Engineer: The target is Cystatin-B: MCVYPHFGRTGRLRNKKFSRFCSPLFNKMSGTQGGLGEVEDVTPEIQTMCDEVKAAVEEKVGKKYDVYTAKKYKNQIVAGTNYFIKVHVGGDDYIHIRLFEMLPVHGNKRELHSIHTSKTESDEIVYF

The starting design is a 90-residue minibinder: SLPRRRVIRTLEGIIETLKILAKNPGADKKAVFEILIRIVKDKIEEVKDDGFNVEMLEEVLELLQQMAKYPNKVNFETVIQFTEEVIEDL

How does it sit?

Analyst: Every structure and outcome here is computed, with no assay behind it. The binder's helix 3 meets target Arg20 and Pro104 to His106, while helix 4 lies against target Arg20, Met29 and Val78. In the loop between them, binder Lys73 and Asn75 form backbone hydrogen bonds with the target strand at Ile77.

Engineer: Binder Val74 grazes target Gly34, Gly35 and Ile77, and binder Glu88 has no steady contact. V74F with E88D: good idea or bad?

Analyst: Bad idea; predicted binding drops sharply, leaving no reliable pose. The ring may crowd the loop, though the two substitutions aren't separated.

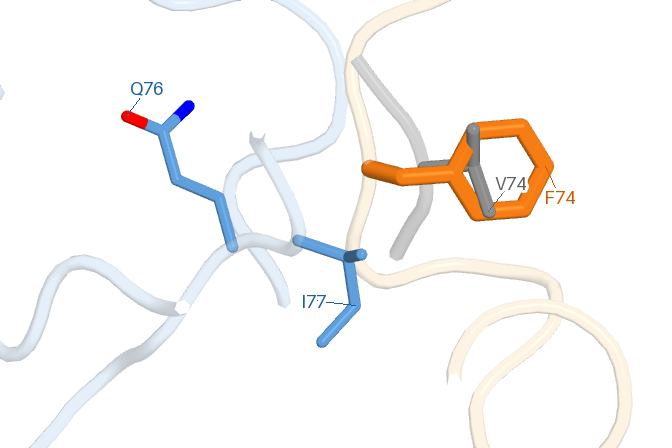
V74F overlaid on the template's pose near target Gln76 and Ile77, with the old side chain gray, the new one orange and target residues blue. Throughout, dashed lines are the polar contacts of just the one model drawn; the discussion ignores those that don't recur across predictions.

Engineer: Does V74L alone, at that same lightly touching position, retain less affinity?

Analyst: Yes, far less is predicted, and the binder has no convincing placement. Even one extra carbon, or different branching, seems hard to accommodate.

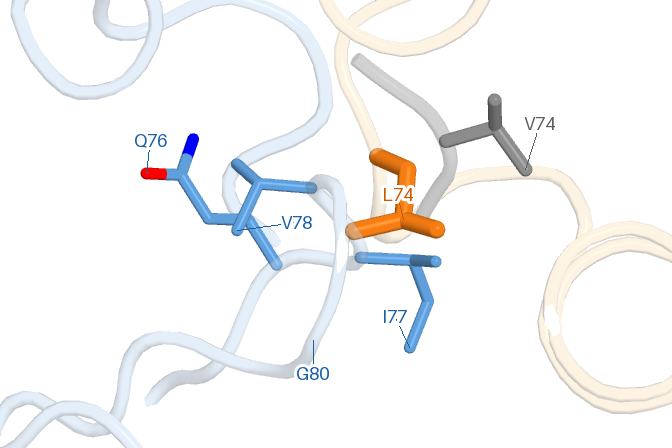
V74L overlaid on the template's pose near target Gln76, Ile77 and Val78.

Engineer: In helix 4, Gln81 rests against target Leu25 and Met29. How does Q81M change affinity?

Analyst: It is predicted to stay about the same, so the template stands. Methionine keeps only the Met29 contact, suggesting that touching Leu25 matters little.

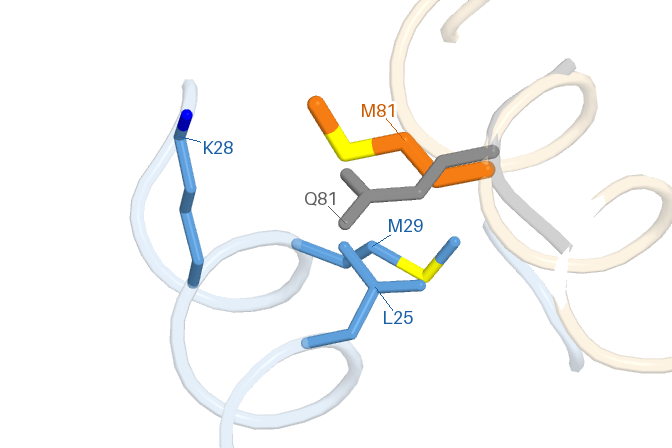
Q81M beside target Leu25, Lys28 and Met29.

Engineer: Binder Glu85 forms a salt bridge with target Arg20. Would E85P mature affinity?

Analyst: No, it severely erodes predicted affinity, and no clear pose emerges. Proline removes the charge and probably disrupts helix 4, having no backbone hydrogen to donate.

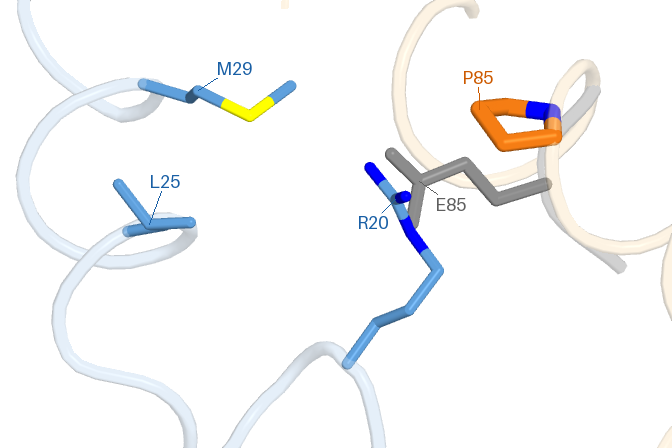
E85P beside target Arg20, Leu25 and Met29.

Engineer: In helix 3, Glu59 pairs with target Arg20 and hydrogen-bonds to His106, while Glu62 touches target Pro104 and bonds to Val105's backbone. Is E59H with E62M a good idea?

Analyst: No, modelled binding falls steeply, without a dependable pose. Losing polar contacts at both positions is a plausible cause.

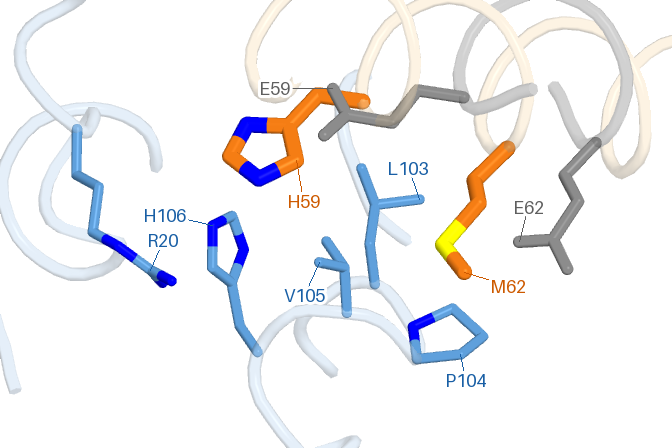
E59H and E62M near target Arg20, Pro104, Val105 and His106.

Engineer: Binder Lys73 touches target Gly37, forms a salt bridge with Glu40 and hydrogen-bonds to the target's Asn75. Does K73N retain less affinity?

Analyst: No, it is predicted to hold more, and becomes the template. Asparagine gives up the salt bridge but keeps the rest, and binder Glu59 gains contact with target Val105. A short polar side chain may make the hydrogen bond with less flexibility to lose.

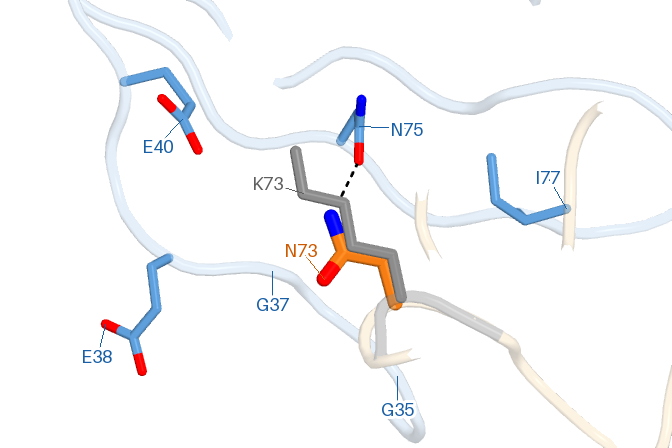
K73N among target Gly37, Glu40, Asn75 and Ile77.

Engineer: Binder Arg4 just brushes target Arg9, and binder Asn75 hydrogen-bonds to target Thr32 and Gly34. What do R4P and N75S together do to affinity?

Analyst: They lower it greatly in the prediction, which settles on no pose. Serine may be too short for those bonds, or proline may disturb helix 1.

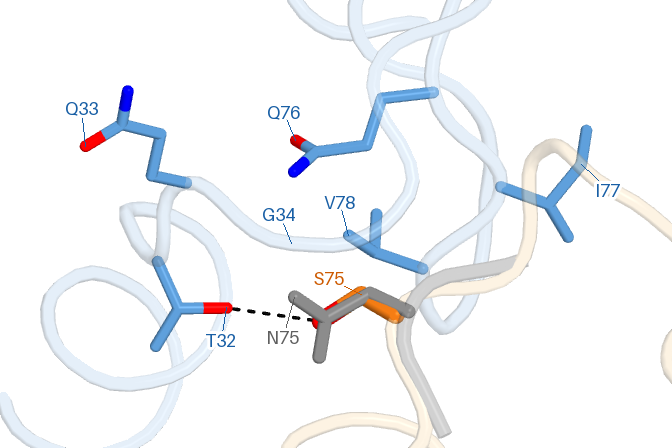
N75S near target Thr32, Gly34 and Ile77.

Engineer: Binder Asn73 now contacts target Gly37, Asn75 and Ile77. Would N73R be affinity-maturing?

Analyst: No, expected affinity declines. Arginine keeps those contacts and restores the Glu40 salt bridge, while binder Phe82 loses target Arg20. That bridge apparently doesn't repay the cost of a long side chain.

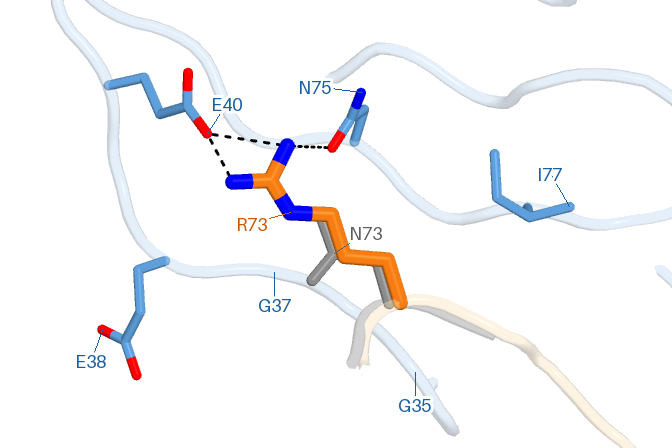
N73R among target Gly37, Glu40, Asn75 and Ile77.

Engineer: N73L replaces that same asparagine, and D89K replaces a helix 4 salt-bridge partner of target Arg20. Good pairing or bad?

Analyst: Bad; computed binding is far weaker, with no credible pose. Leucine's side chain cannot hydrogen-bond, and lysine may repel Arg20. Either could be responsible.

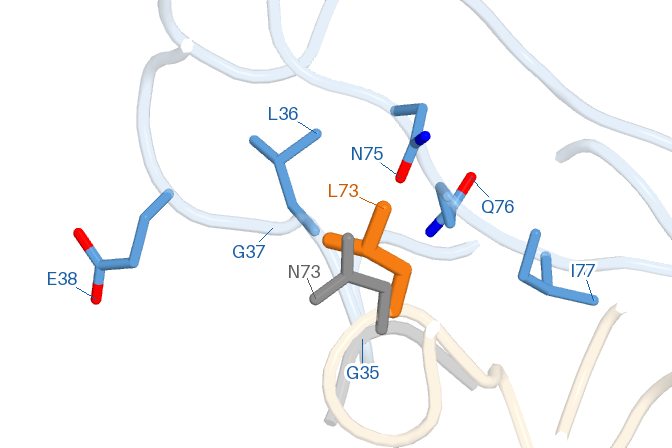
N73L overlaid on the template's pose near target Gly37, Asn75 and Ile77.

Engineer: Gln66 in helix 3 leans on target Ile77. Does Q66F retain less affinity than the template?

Analyst: Yes, much less is expected, and its placement is uncertain. A rigid ring may be too bulky here.

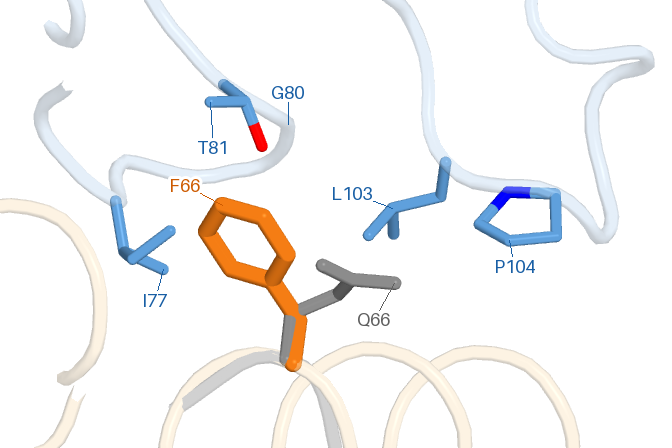
Q66F overlaid on the template's pose near target Ile77, Gly80 and Pro104.

Engineer: How does Q66L, replacing the same glutamine against Ile77, change affinity?

Analyst: It raises predicted affinity and joins K73N in the template. Leucine sits against target Gly80 instead, and binder Glu59 loses its Val105 contact. A moderately sized hydrophobic group probably suits the surface left open by glycine's lack of a side chain.

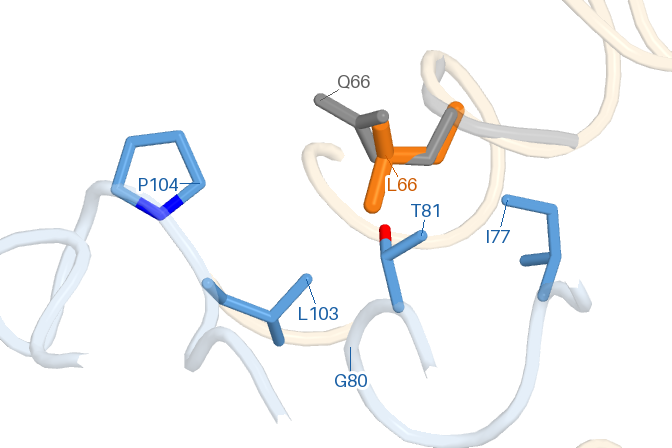
Q66L near target Ile77, Gly80 and Pro104.

Engineer: Back at binder Asn73, with its hydrogen bond to target Asn75, would N73H mature affinity?

Analyst: No, modelled affinity falls a long way, and no firm pose remains. Histidine can hydrogen-bond too, so size or shape is the likelier problem.

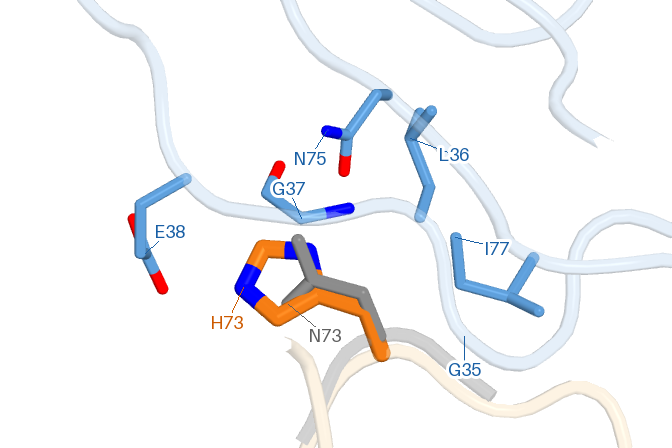
N73H overlaid on the template's pose near target Gly37, Asn75 and Ile77.

Engineer: Binder Val74 still only skims target Gly34, Gly35 and Ile77. V74W: good idea or bad?

Analyst: Bad idea; predicted binding plunges, with the pose unresolved. Alongside the leucine result, this suggests that a position with little contact can still have little room.

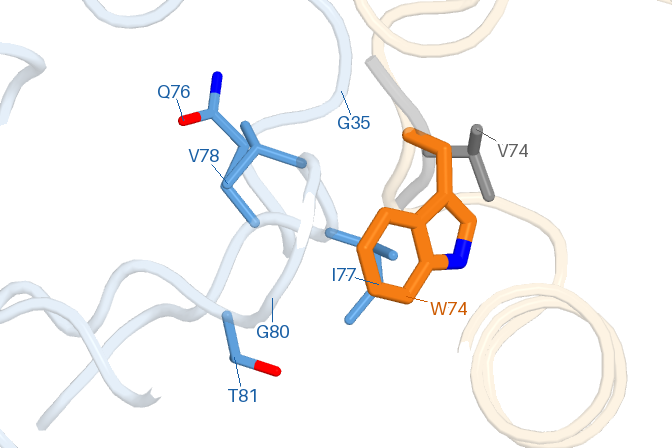
V74W overlaid on the template's pose near target Gly35, Ile77 and Gly80.

Engineer: Binder Glu62 meets target Pro104 and Val105, and Tyr70 in the binder's loop lies on target Ile77. Does E62S with Y70H retain less affinity?

Analyst: No, this candidate is predicted to hold more, and both substitutions enter the template. Serine still touches Val105 and bonds to its backbone, and histidine still covers Ile77. Binder Leu66 gains Pro104, while binder Gln81 and Val86 lose target Leu25 and Arg20, respectively. Serine may make room for the leucine, but neither substitution can be credited alone.

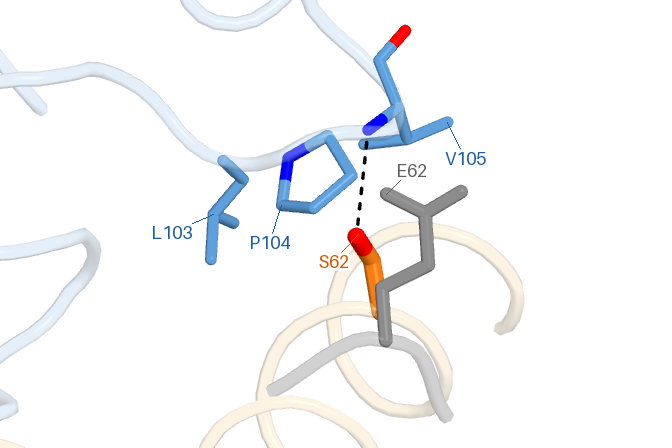
E62S beside target Leu103, Pro104 and Val105.

Engineer: Next to the lightly engaged Val74, binder Asn75 bonds to target Thr32, Gly34 and Ile77 and touches Gln76. How does V74Q with N75S change affinity?

Analyst: A large fall is predicted, with no trustworthy pose. Crowding at 74 or lost hydrogen bonds at 75 could explain it.

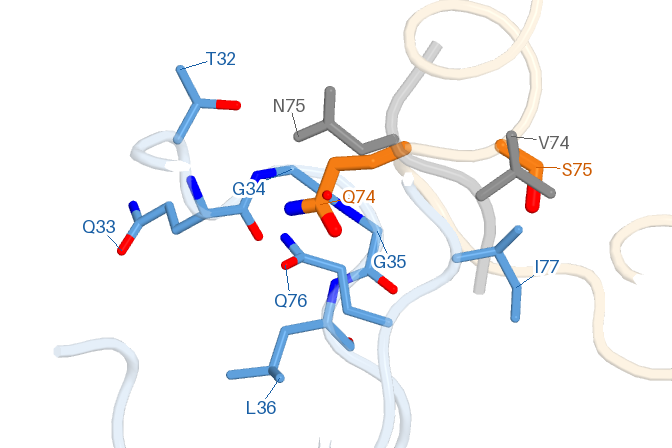
V74Q and N75S overlaid on the template's pose near target Thr32, Gly34 and Ile77.

Engineer: Binder Ser62 hydrogen-bonds to target Val105, and binder Asn73 to target Asn75. Would S62L with N73F mature affinity?

Analyst: No, it heavily erodes computed affinity and leaves the placement unclear. Both new side chains are larger and cannot make those bonds, so either may contribute.

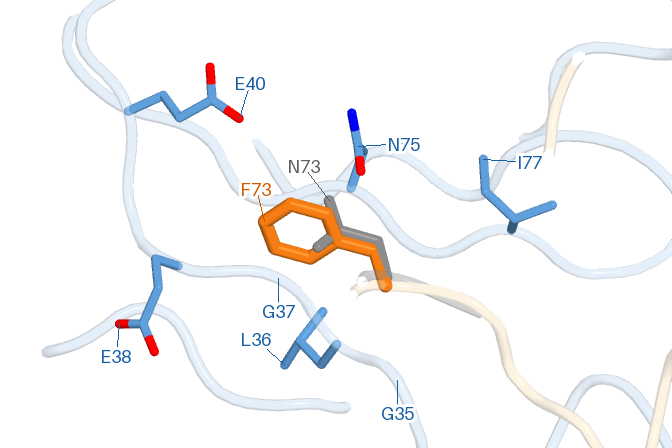
N73F overlaid on the template's pose near target Gly37, Glu40 and Asn75.

Engineer: E59K reverses the charge on the binder glutamate that engages target Arg20 and His106. Good idea or bad?

Analyst: Bad idea; predicted binding drops. Lysine keeps a hydrogen bond to His106 and reaches target Phe21, but the salt bridge goes, and binder Phe82 shifts from Arg20 to target Phe21 and Phe26. The new packing apparently cannot replace the charge pair.

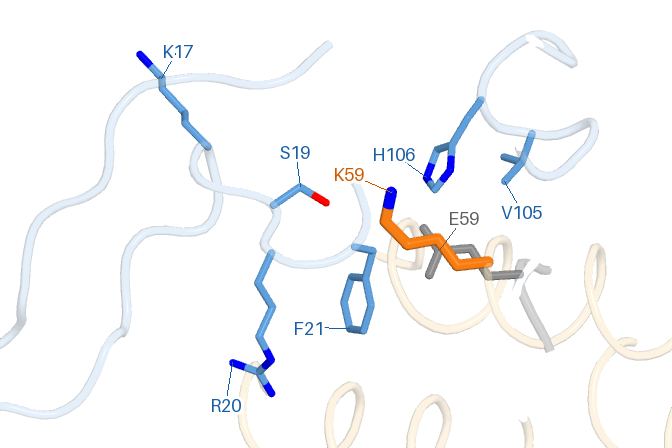
E59K near target Arg20, Phe21 and His106.

Engineer: Does N75F, replacing the binder asparagine bonded to target Thr32 and Gly34, retain less affinity?

Analyst: Yes, less is predicted. Phenylalanine keeps the backbone bond to target Ile77 and presses against Gly34, Gln76 and Val78, but the hydrogen bonds to the target loop disappear. They seem worth more than the added packing.

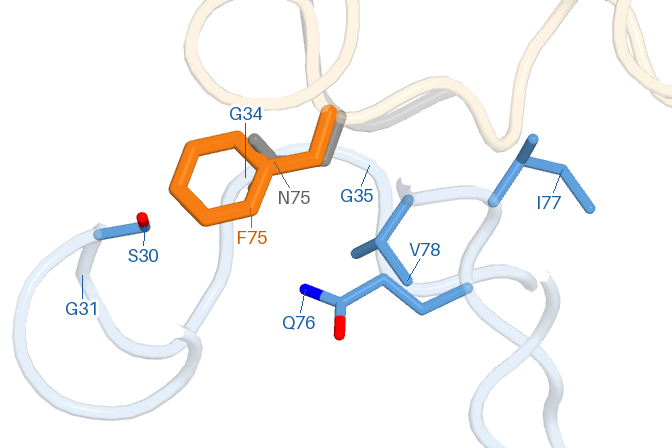
N75F near target Gly34, Gln76, Ile77 and Val78.

Engineer: Which candidate ranks highest overall?

Analyst: The one carrying E62S, Q66L, Y70H and K73N, which ranks far above the start and has a confidently predicted interface: SLPRRRVIRTLEGIIETLKILAKNPGADKKAVFEILIRIVKDKIEEVKDDGFNVEMLEEVLSLLQLMAKHPNNVNFETVIQFTEEVIEDL

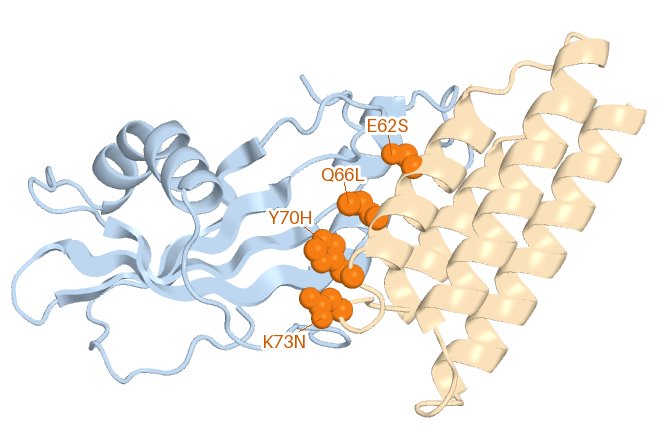
The final complex, with the target pale blue, the binder pale orange and side chains that differ from the start as orange spheres.

Engineer: So what does this target want from a binder?

Analyst: The predictions favor a compact loop of Asn73, Val74 and Asn75, pairing its backbone with target Ile77 and offering short hydrogen-bonding side chains on either side. They favor acidic residues around target Arg20, most clearly binder Glu59, with Glu85 and Asp89 nearby. Binder Thr78, Val79 and Phe82 supply packing against target Met29, Val78 and Ala79, though none is varied here.

Against target Gly80 and Pro104, they prefer a medium-sized hydrophobic residue, binder Leu66, with Ser62 and His70 supported only as a pair. They disfavor larger residues at binder positions 73 and 74, phenylalanine at 66 or 75, a positive charge at 59 and proline at 85 in helix 4.